Designing a minibinder for YbaB

The target is the DNA-binding protein YbaB from Micromonosporaceae.

Target sequence: MDNRALRGRADELLGELDRMRGGLAVLQQKLQTITATAKSDDGFITAVVGPRGQLIRLDIDARVYRRPDSRHLAQSITKAVQAAAADAMRQVTDACKPFMAESEVQAHLAFDLQGMTHRLDSELDLLAEDQDRRDGERAGGERR

Starting binder: HHHHPNPVAAAVHGYYMMFKAKLGQAFAVIKQMKKNGDDKAIVDATEAEAKKLGKDMDKKMAKFKKENPKEMKKIAKQEEAAMKAL

Predicted structure:
Amino acid sequence: MDNRALRGRADELLGELDRMRGGLAVLQQKLQTITATAKSDDGFITAVVGPRGQLIRLDIDARVYRRPDSRHLAQSITKAVQAAAADAMRQVTDACKPFMAESEVQAHLAFDLQGMTHRLDSELDLLAEDQDRRDGERAGGERR
Amino acid sequence: HHHHPNPVAAAVHGYYMMFKAKLGQAFAVIKQMKKNGDDKAIVDATEAEAKKLGKDMDKKMAKFKKENPKEMKKIAKQEEAAMKAL
């Protein structure tokens, strides 16, 4: 590759790097403004969370107090918060796509890998245990 | 207390890693310009700009790491594993 071509490639790369340097603050600000809202199954609980999954607001409908059930209330709050947090994560992922097409997806998986790997390992362990019960019965559950 | 993945930190870190990879490409091109004996003033200016962009981005990422210490434990653990592979 001749020097004119190398200079052109270098100028292109430096331009892209300069735009990415400016884009970090834009990406961070865009993500920081994300909120997600979810309701419990009966609609009496509304949870609002921020982009890190932090609870911002919790609304409890007065109708909850007509038939008090602290266990059901706690479960409803937990589910609403978890659903809002999951939605916040989806919004973060969608907001990132214009900034980090192919590399964003791979880097996101790589750096949240401890958390995602732990969650996936737990799900795979549950699936493997279920599959091992079924396979063990067909292959001869004698190993038990 | 609840274990929440921090997708904001993961996205910011992923963007930083993309930047670092592209910066590496820029340094590879600069190295080739040196091998071809290109004008020293042009090479030096190009290299200085690449270094400045890298330094500025590292400073922005350092600020983010200071603001997100739990995610820094995850990143440090991954980097430690990669260094062990060397």

All structures and outcomes here are computed predictions, untested by experiment.

1. Does A11->V/Y15->E/F19->Q strengthen the starting binder's hold on the target? No, predicted binding weakens. The binder's Y15 lies against the target's M20, G23, L24, L27 and F99 and hydrogen-bonds to the M20 backbone. Glutamate keeps only L24 and F99, and its charge probably suits this oily patch poorly. The binder's V11 gains packing and Q19 retains its partners, but the pose shifts. The starting design remains the current lead.

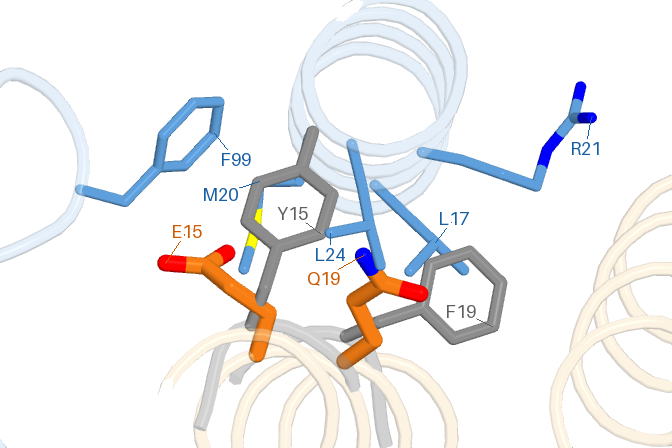
Y15->E/F19->Q near the target's L17, M20, L24 and F99, with old side chains gray, new ones orange and target residues blue. Dashes in these pictures mark polar contacts in a single prediction; the discussion ignores those that don't recur across predictions.

2. Is N6->D/A10->P/L53->I a better binder than the current lead? It is predicted to be about equal, so the lead stays. In a shifted pose, the binder's loop residue D6 adds a salt bridge to the target's R52, P10 meets the target's H108, and I53 trades the target's L14 for L17. Together these bring no net gain.

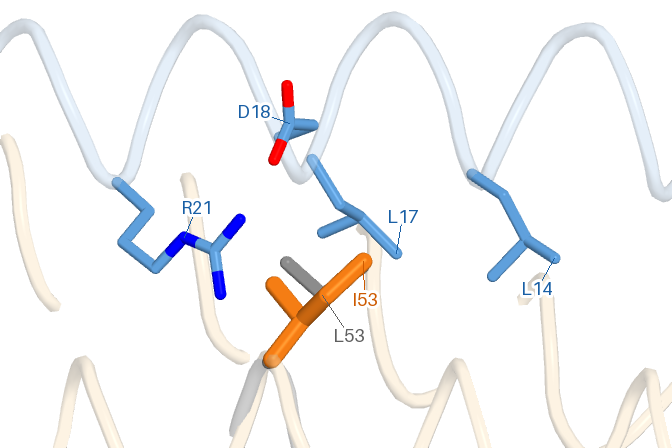
L53->I beside the target's L14, L17, D18 and R21.

3. Is M18->N/L23->M/D39->E enhancing, neutral or detrimental? The computed effect is neutral, and it is not kept. At binder position 18, on the first helix, packing against the target's M20, M100 and S103 gives way to a hydrogen bond with E104, perhaps an even exchange. The other two substitutions keep their partners.

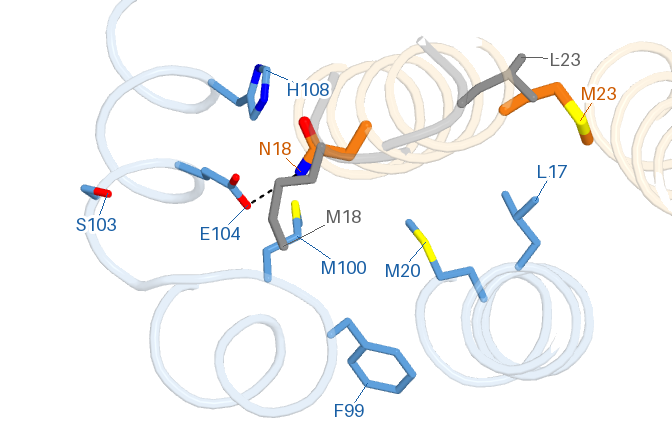
M18->N/L23->M with the target's L17, M20, M100 and E104.

4. Does binding go down after Y15->R/Q32->L/M33->F? Yes, predicted binding falls sharply, and the variant is dropped. The model cannot place it reliably, so its contacts are unknown. Arginine would bring charge into the tyrosine's hydrophobic site, a plausible cause, though the binder's Q32 and M33, which rest on the target's L6, change too.

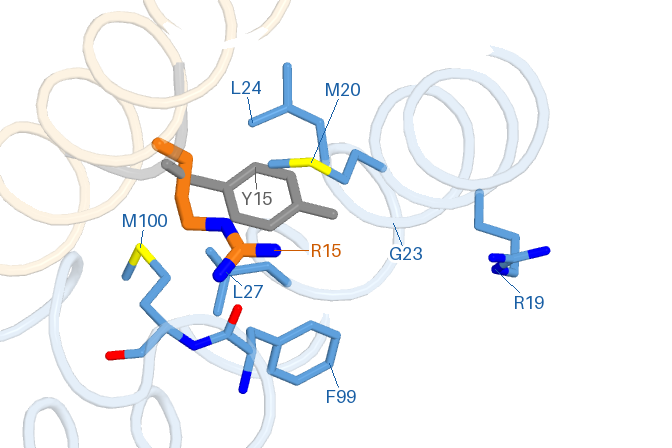
Y15->R laid onto the earlier pose, among the target's M20, L24, L27 and F99.

5. Does binding get better or worse with Y15->N/D56->L/N68->V? Worse, the model predicts, so the lead stands. The binder's N15 keeps the hydrogen bond to the target's M20 backbone but covers less surface, suggesting that this bond alone is insufficient. The binder's second helix also loses its salt bridge to the target's R21 and its hydrogen bond to R52, and the pose moves.

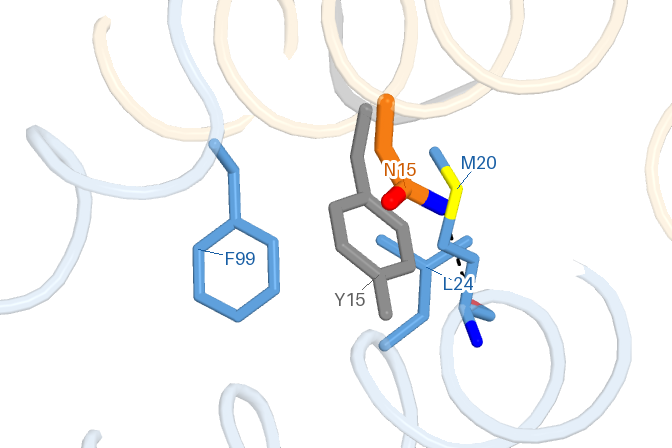
Y15->N with the target's M20, L24 and F99.

6. Does L23->M/V29->S/L53->H strengthen binding? No, predicted binding stays about the same, and the lead is unchanged. The binder's small S29 leaves the target's L6, R9 and A10 for L13, while H53 touches the target's L17 and D18. The binder settles differently and its D38 gains contacts, which may compensate.

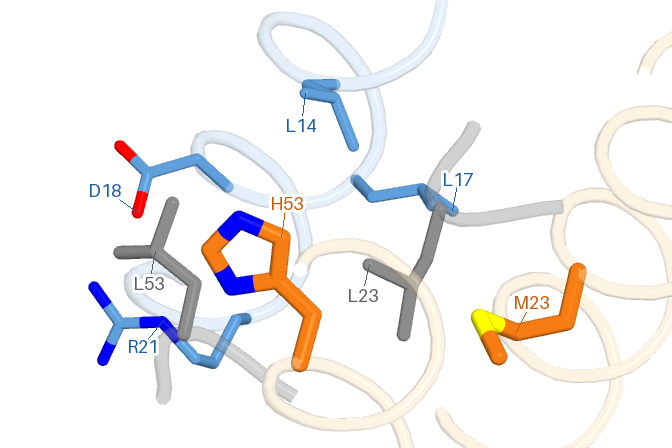
L53->H/L23->M beside the target's L14, L17, D18 and R21.

7. Does Q25->L/L53->Y/Q78->L outdo the current lead? The two are modelled as about equal, so the lead stays. The binder's larger Y53 adds the target's L17 to its partners, but L25 cannot make glutamine's hydrogen bond to the target's R9. The binder's L78 only grazes the target.

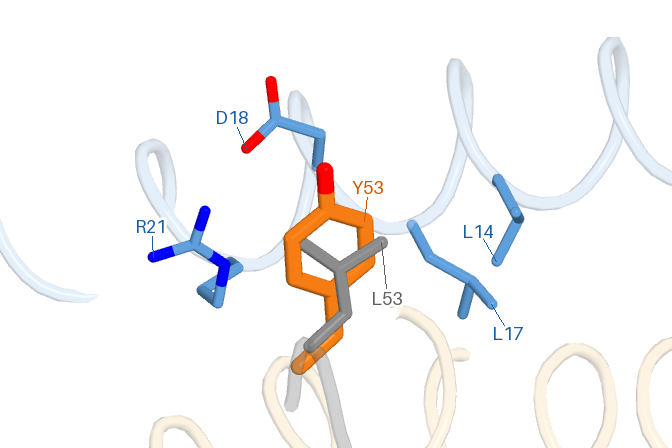
L53->Y against the target's L14, L17, D18 and R21.

8. How would you classify M17->L/A50->V/Q78->W? It is neutral in the prediction and is set aside. The binder's V50 reaches the target's L14 and W78 reaches its R119, while position 17 makes no lasting contact. The pose shifts and packing on the target's R7 and V92 is lost, possibly cancelling the gains.

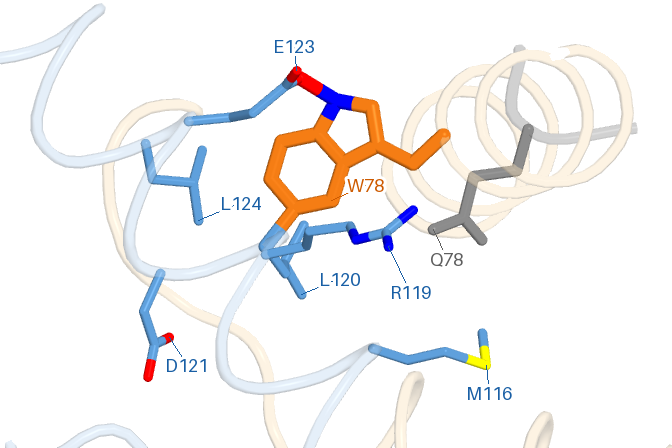
Q78->W near the target's M116, R119 and L120.

9. Does binding drop with K22->R/N36->E/I42->M? No, it is predicted to stay level, and the lead holds. The binder's R22 loses lysine's salt bridge to the target's E16 and approaches the like-charged R9. The binder's E36 loses a hydrogen bond to the target's M1 backbone, while M42 still meets the target's R7. The contacts do not explain why these losses cost so little.

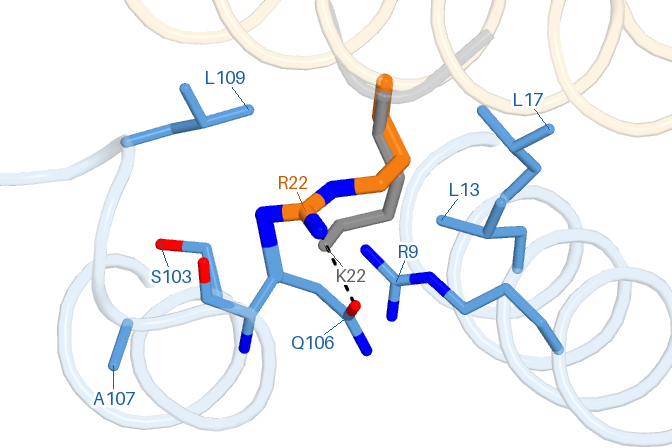
K22->R near the target's R9, L13 and L17.

10. Is binding better or worse with A11->V/Q25->E/P69->K? Better, by prediction, and this becomes the current lead. Alanine at binder position 11 scarcely reaches the target, whereas valine fits against its hydrophobic L31, V92, C96 and L109. The binder's E25 turns a hydrogen bond with the target's R9 into a salt bridge, N6 gains a backbone hydrogen bond to the target's D112, and K69 makes no steady contact. No substitution earns sole credit; valine also appears in step 1, where losing the binder's Y15 may mask any benefit.

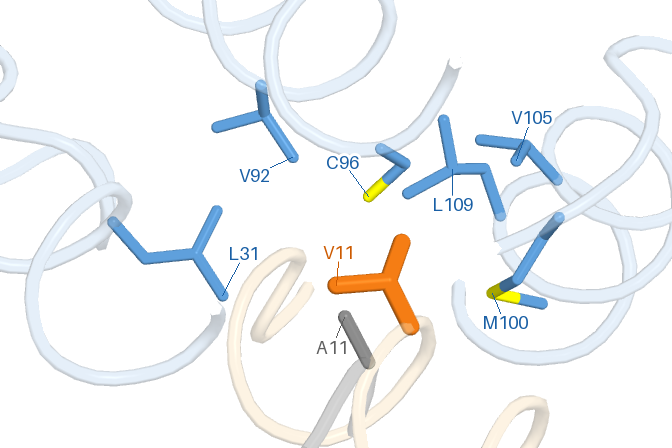
A11->V among the target's L31, V92, C96 and L109.

11. Does A10->D/N36->K/K60->L tighten binding? No, computed binding is about the same, so it is not kept. The binder's D10 sits near the target's like-charged D112, and K36 trades hydrogen bonds to the target's M1 and N3 for packing on L6. Removing the binder's K60 takes a positive charge away from the target's R21, perhaps offsetting these changes.

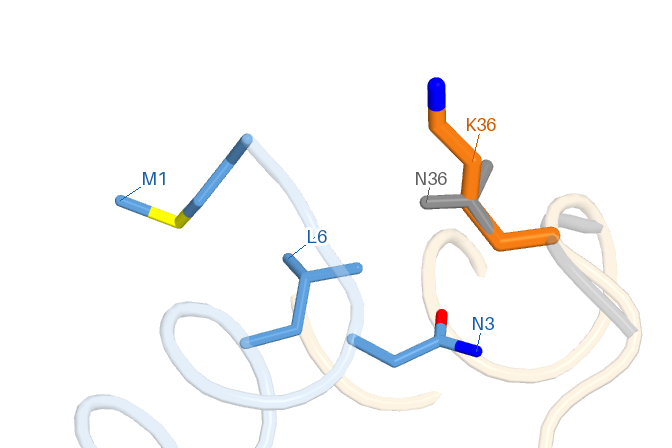
N36->K beside the target's M1, N3 and L6.

12. Is N6->H/A9->Q/Y15->F an improvement on the current lead? No, it is predicted to bind far worse and is dropped. The binder's F15 keeps most of the ring packing but lacks the hydroxyl to bond with the target's M20 backbone, suggesting that the ring alone is insufficient. Other losses may contribute: the binder's H6 swaps the bond to the target's D112 for one to R52, and V11 leaves the target's L31 and L109. The binder's Q9 stays clear of the interface.

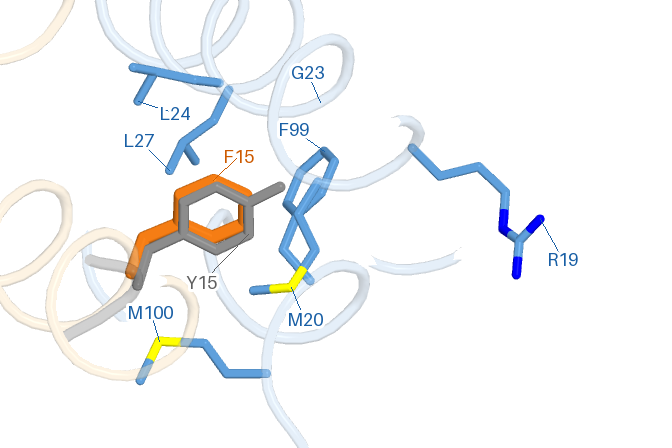
Y15->F among the target's M20, G23, L24, L27 and F99.

13. Is L53->M/K65->L/E71->D enhancing, neutral or detrimental? Neutral in the model, so the lead remains. The binder's M53 keeps the target's L14, L17 and D18, again suggesting a tolerant position. The binder's L65 finds the target's L124 and D71 pairs with its R52, without overall benefit.

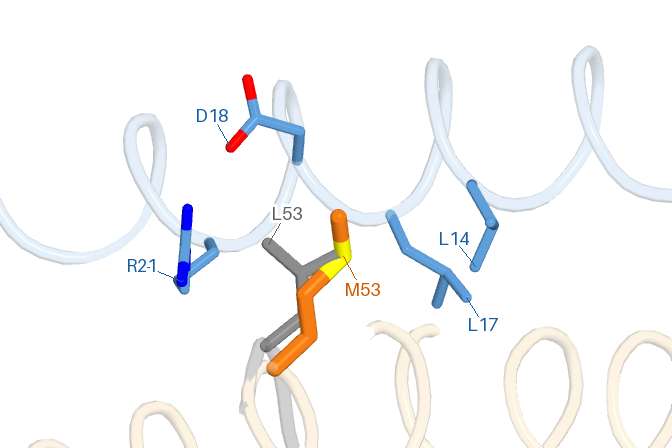
L53->M beside the target's L14, L17, D18 and R21.

14. Does binding go down with G14->T/Q32->S/D38->L? Yes, it is expected to weaken, and the lead stands. Leucine at binder position 38, between the helices, still touches the target's R7 but cannot form aspartate's salt bridge. The binder's S32 keeps the target's L6, and T14 adds bulk against the target's M100, perhaps crowding the helix. The hydrogen bond to the target's D112 also disappears, so the cause is uncertain.

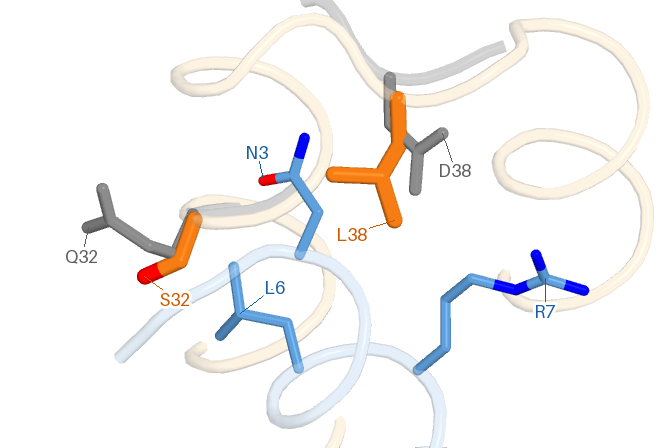
D38->L/Q32->S near the target's N3, L6 and R7.

15. Which way does binding move with P5->E/Y15->Q/I42->L? Downward, the model predicts, so it is not kept. The binder's Q15 touches only the target's F99 and M100, losing the hydrogen bond to M20 and most of the packing, the likeliest cause. The binder's E5 hardly meets the target, and L42 stays on the target's R7.

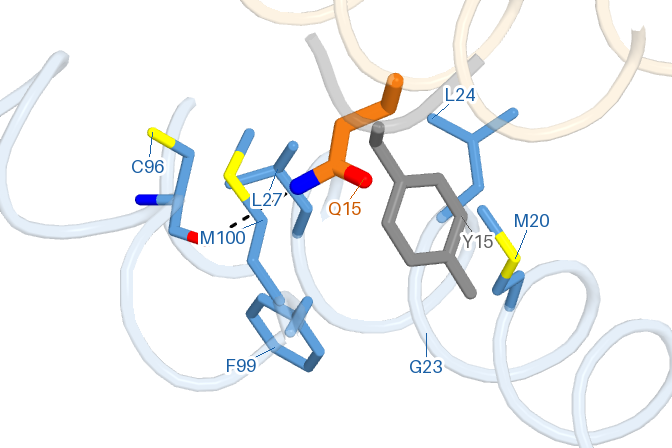
Q15 from Y15->Q, with the target's M20, L24, F99 and M100.

16. Does E49->K/E67->Q/N68->D strengthen binding? Yes, predicted binding improves, making this the current lead. On the binder's second helix, D68 replaces a hydrogen bond to the target's positive R52 with a salt bridge. The binder's Q67 hydrogen-bonds to the target's Q28, which glutamate only brushes, while K49 keeps packing on the target's L14. The two polar pairings plausibly explain the gain, though neither is tested alone.

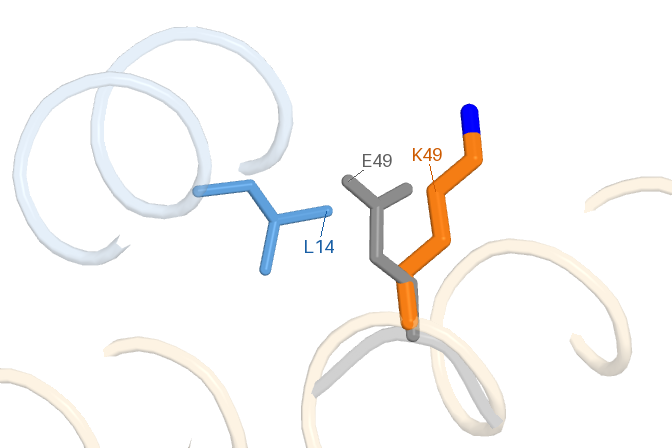
E49->K beside the target's L14.

17. Does P7->H/Y15->L/D56->L beat the current lead? No, it is predicted to bind far worse and is dropped. The binder's L15 is hydrophobic but reaches only the target's L24 and M100, and its side chain cannot hydrogen-bond. The binder's L56 forfeits the salt bridge to the target's R21, and H7 trades the target's R52 for L109. All three may contribute.

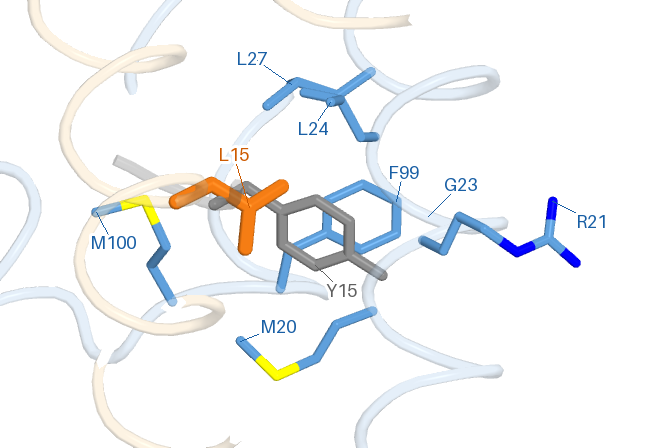
Y15->L among the target's M20, L24, L27, F99 and M100.

The best design comes from step 16 and carries A11->V/Q25->E/E49->K/E67->Q/N68->D/P69->K. It is predicted to bind far better than the start, with a confidently modelled interface.

Final binder: HHHHPNPVAAVVHGYYMMFKAKLGEAFAVIKQMKKNGDDKAIVDATEAKAKKLGKDMDKKMAKFKKQDKKEMKKIAKQEEAAMKAL

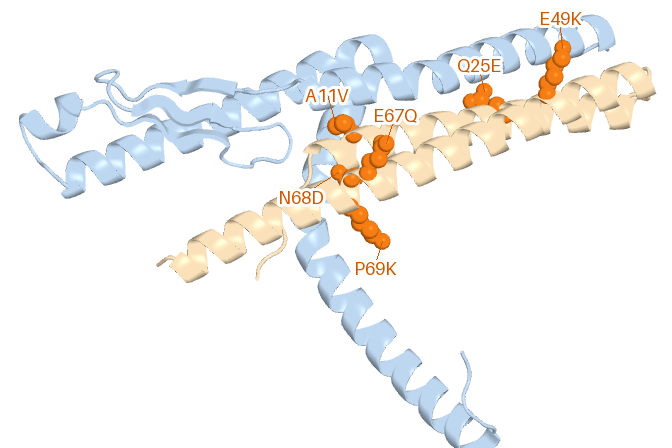
The final complex, with the target pale blue, the binder pale orange and changed side chains as orange spheres.

So what does this target want? The predictions favor tyrosine at binder position 15, its ring against the target's patch around L24, L27 and F99 and its hydroxyl bonded to the M20 backbone. Every variant replacing it fares worse, though always with other substitutions. They also favor valine at binder position 11, against the target's L31, V92, C96 and L109. The binder's F19, L23, V29, M33 and M57 extend the hydrophobic contact along the target's helix from L6 to L24, while position 53 accepts varied side chains.

Around this core, the predictions favor aspartates at binder positions 38, 56 and 68, facing the target's R7, R21 and R52, and glutamine at 67, facing its Q28. The binder's E25 belongs to an improving step, but its salt bridge is absent from the final model. Avoid replacing the binder's Y15 or turning those aspartates into hydrophobic residues, and expect little from extra bulk at peripheral binder positions such as 65 and 78.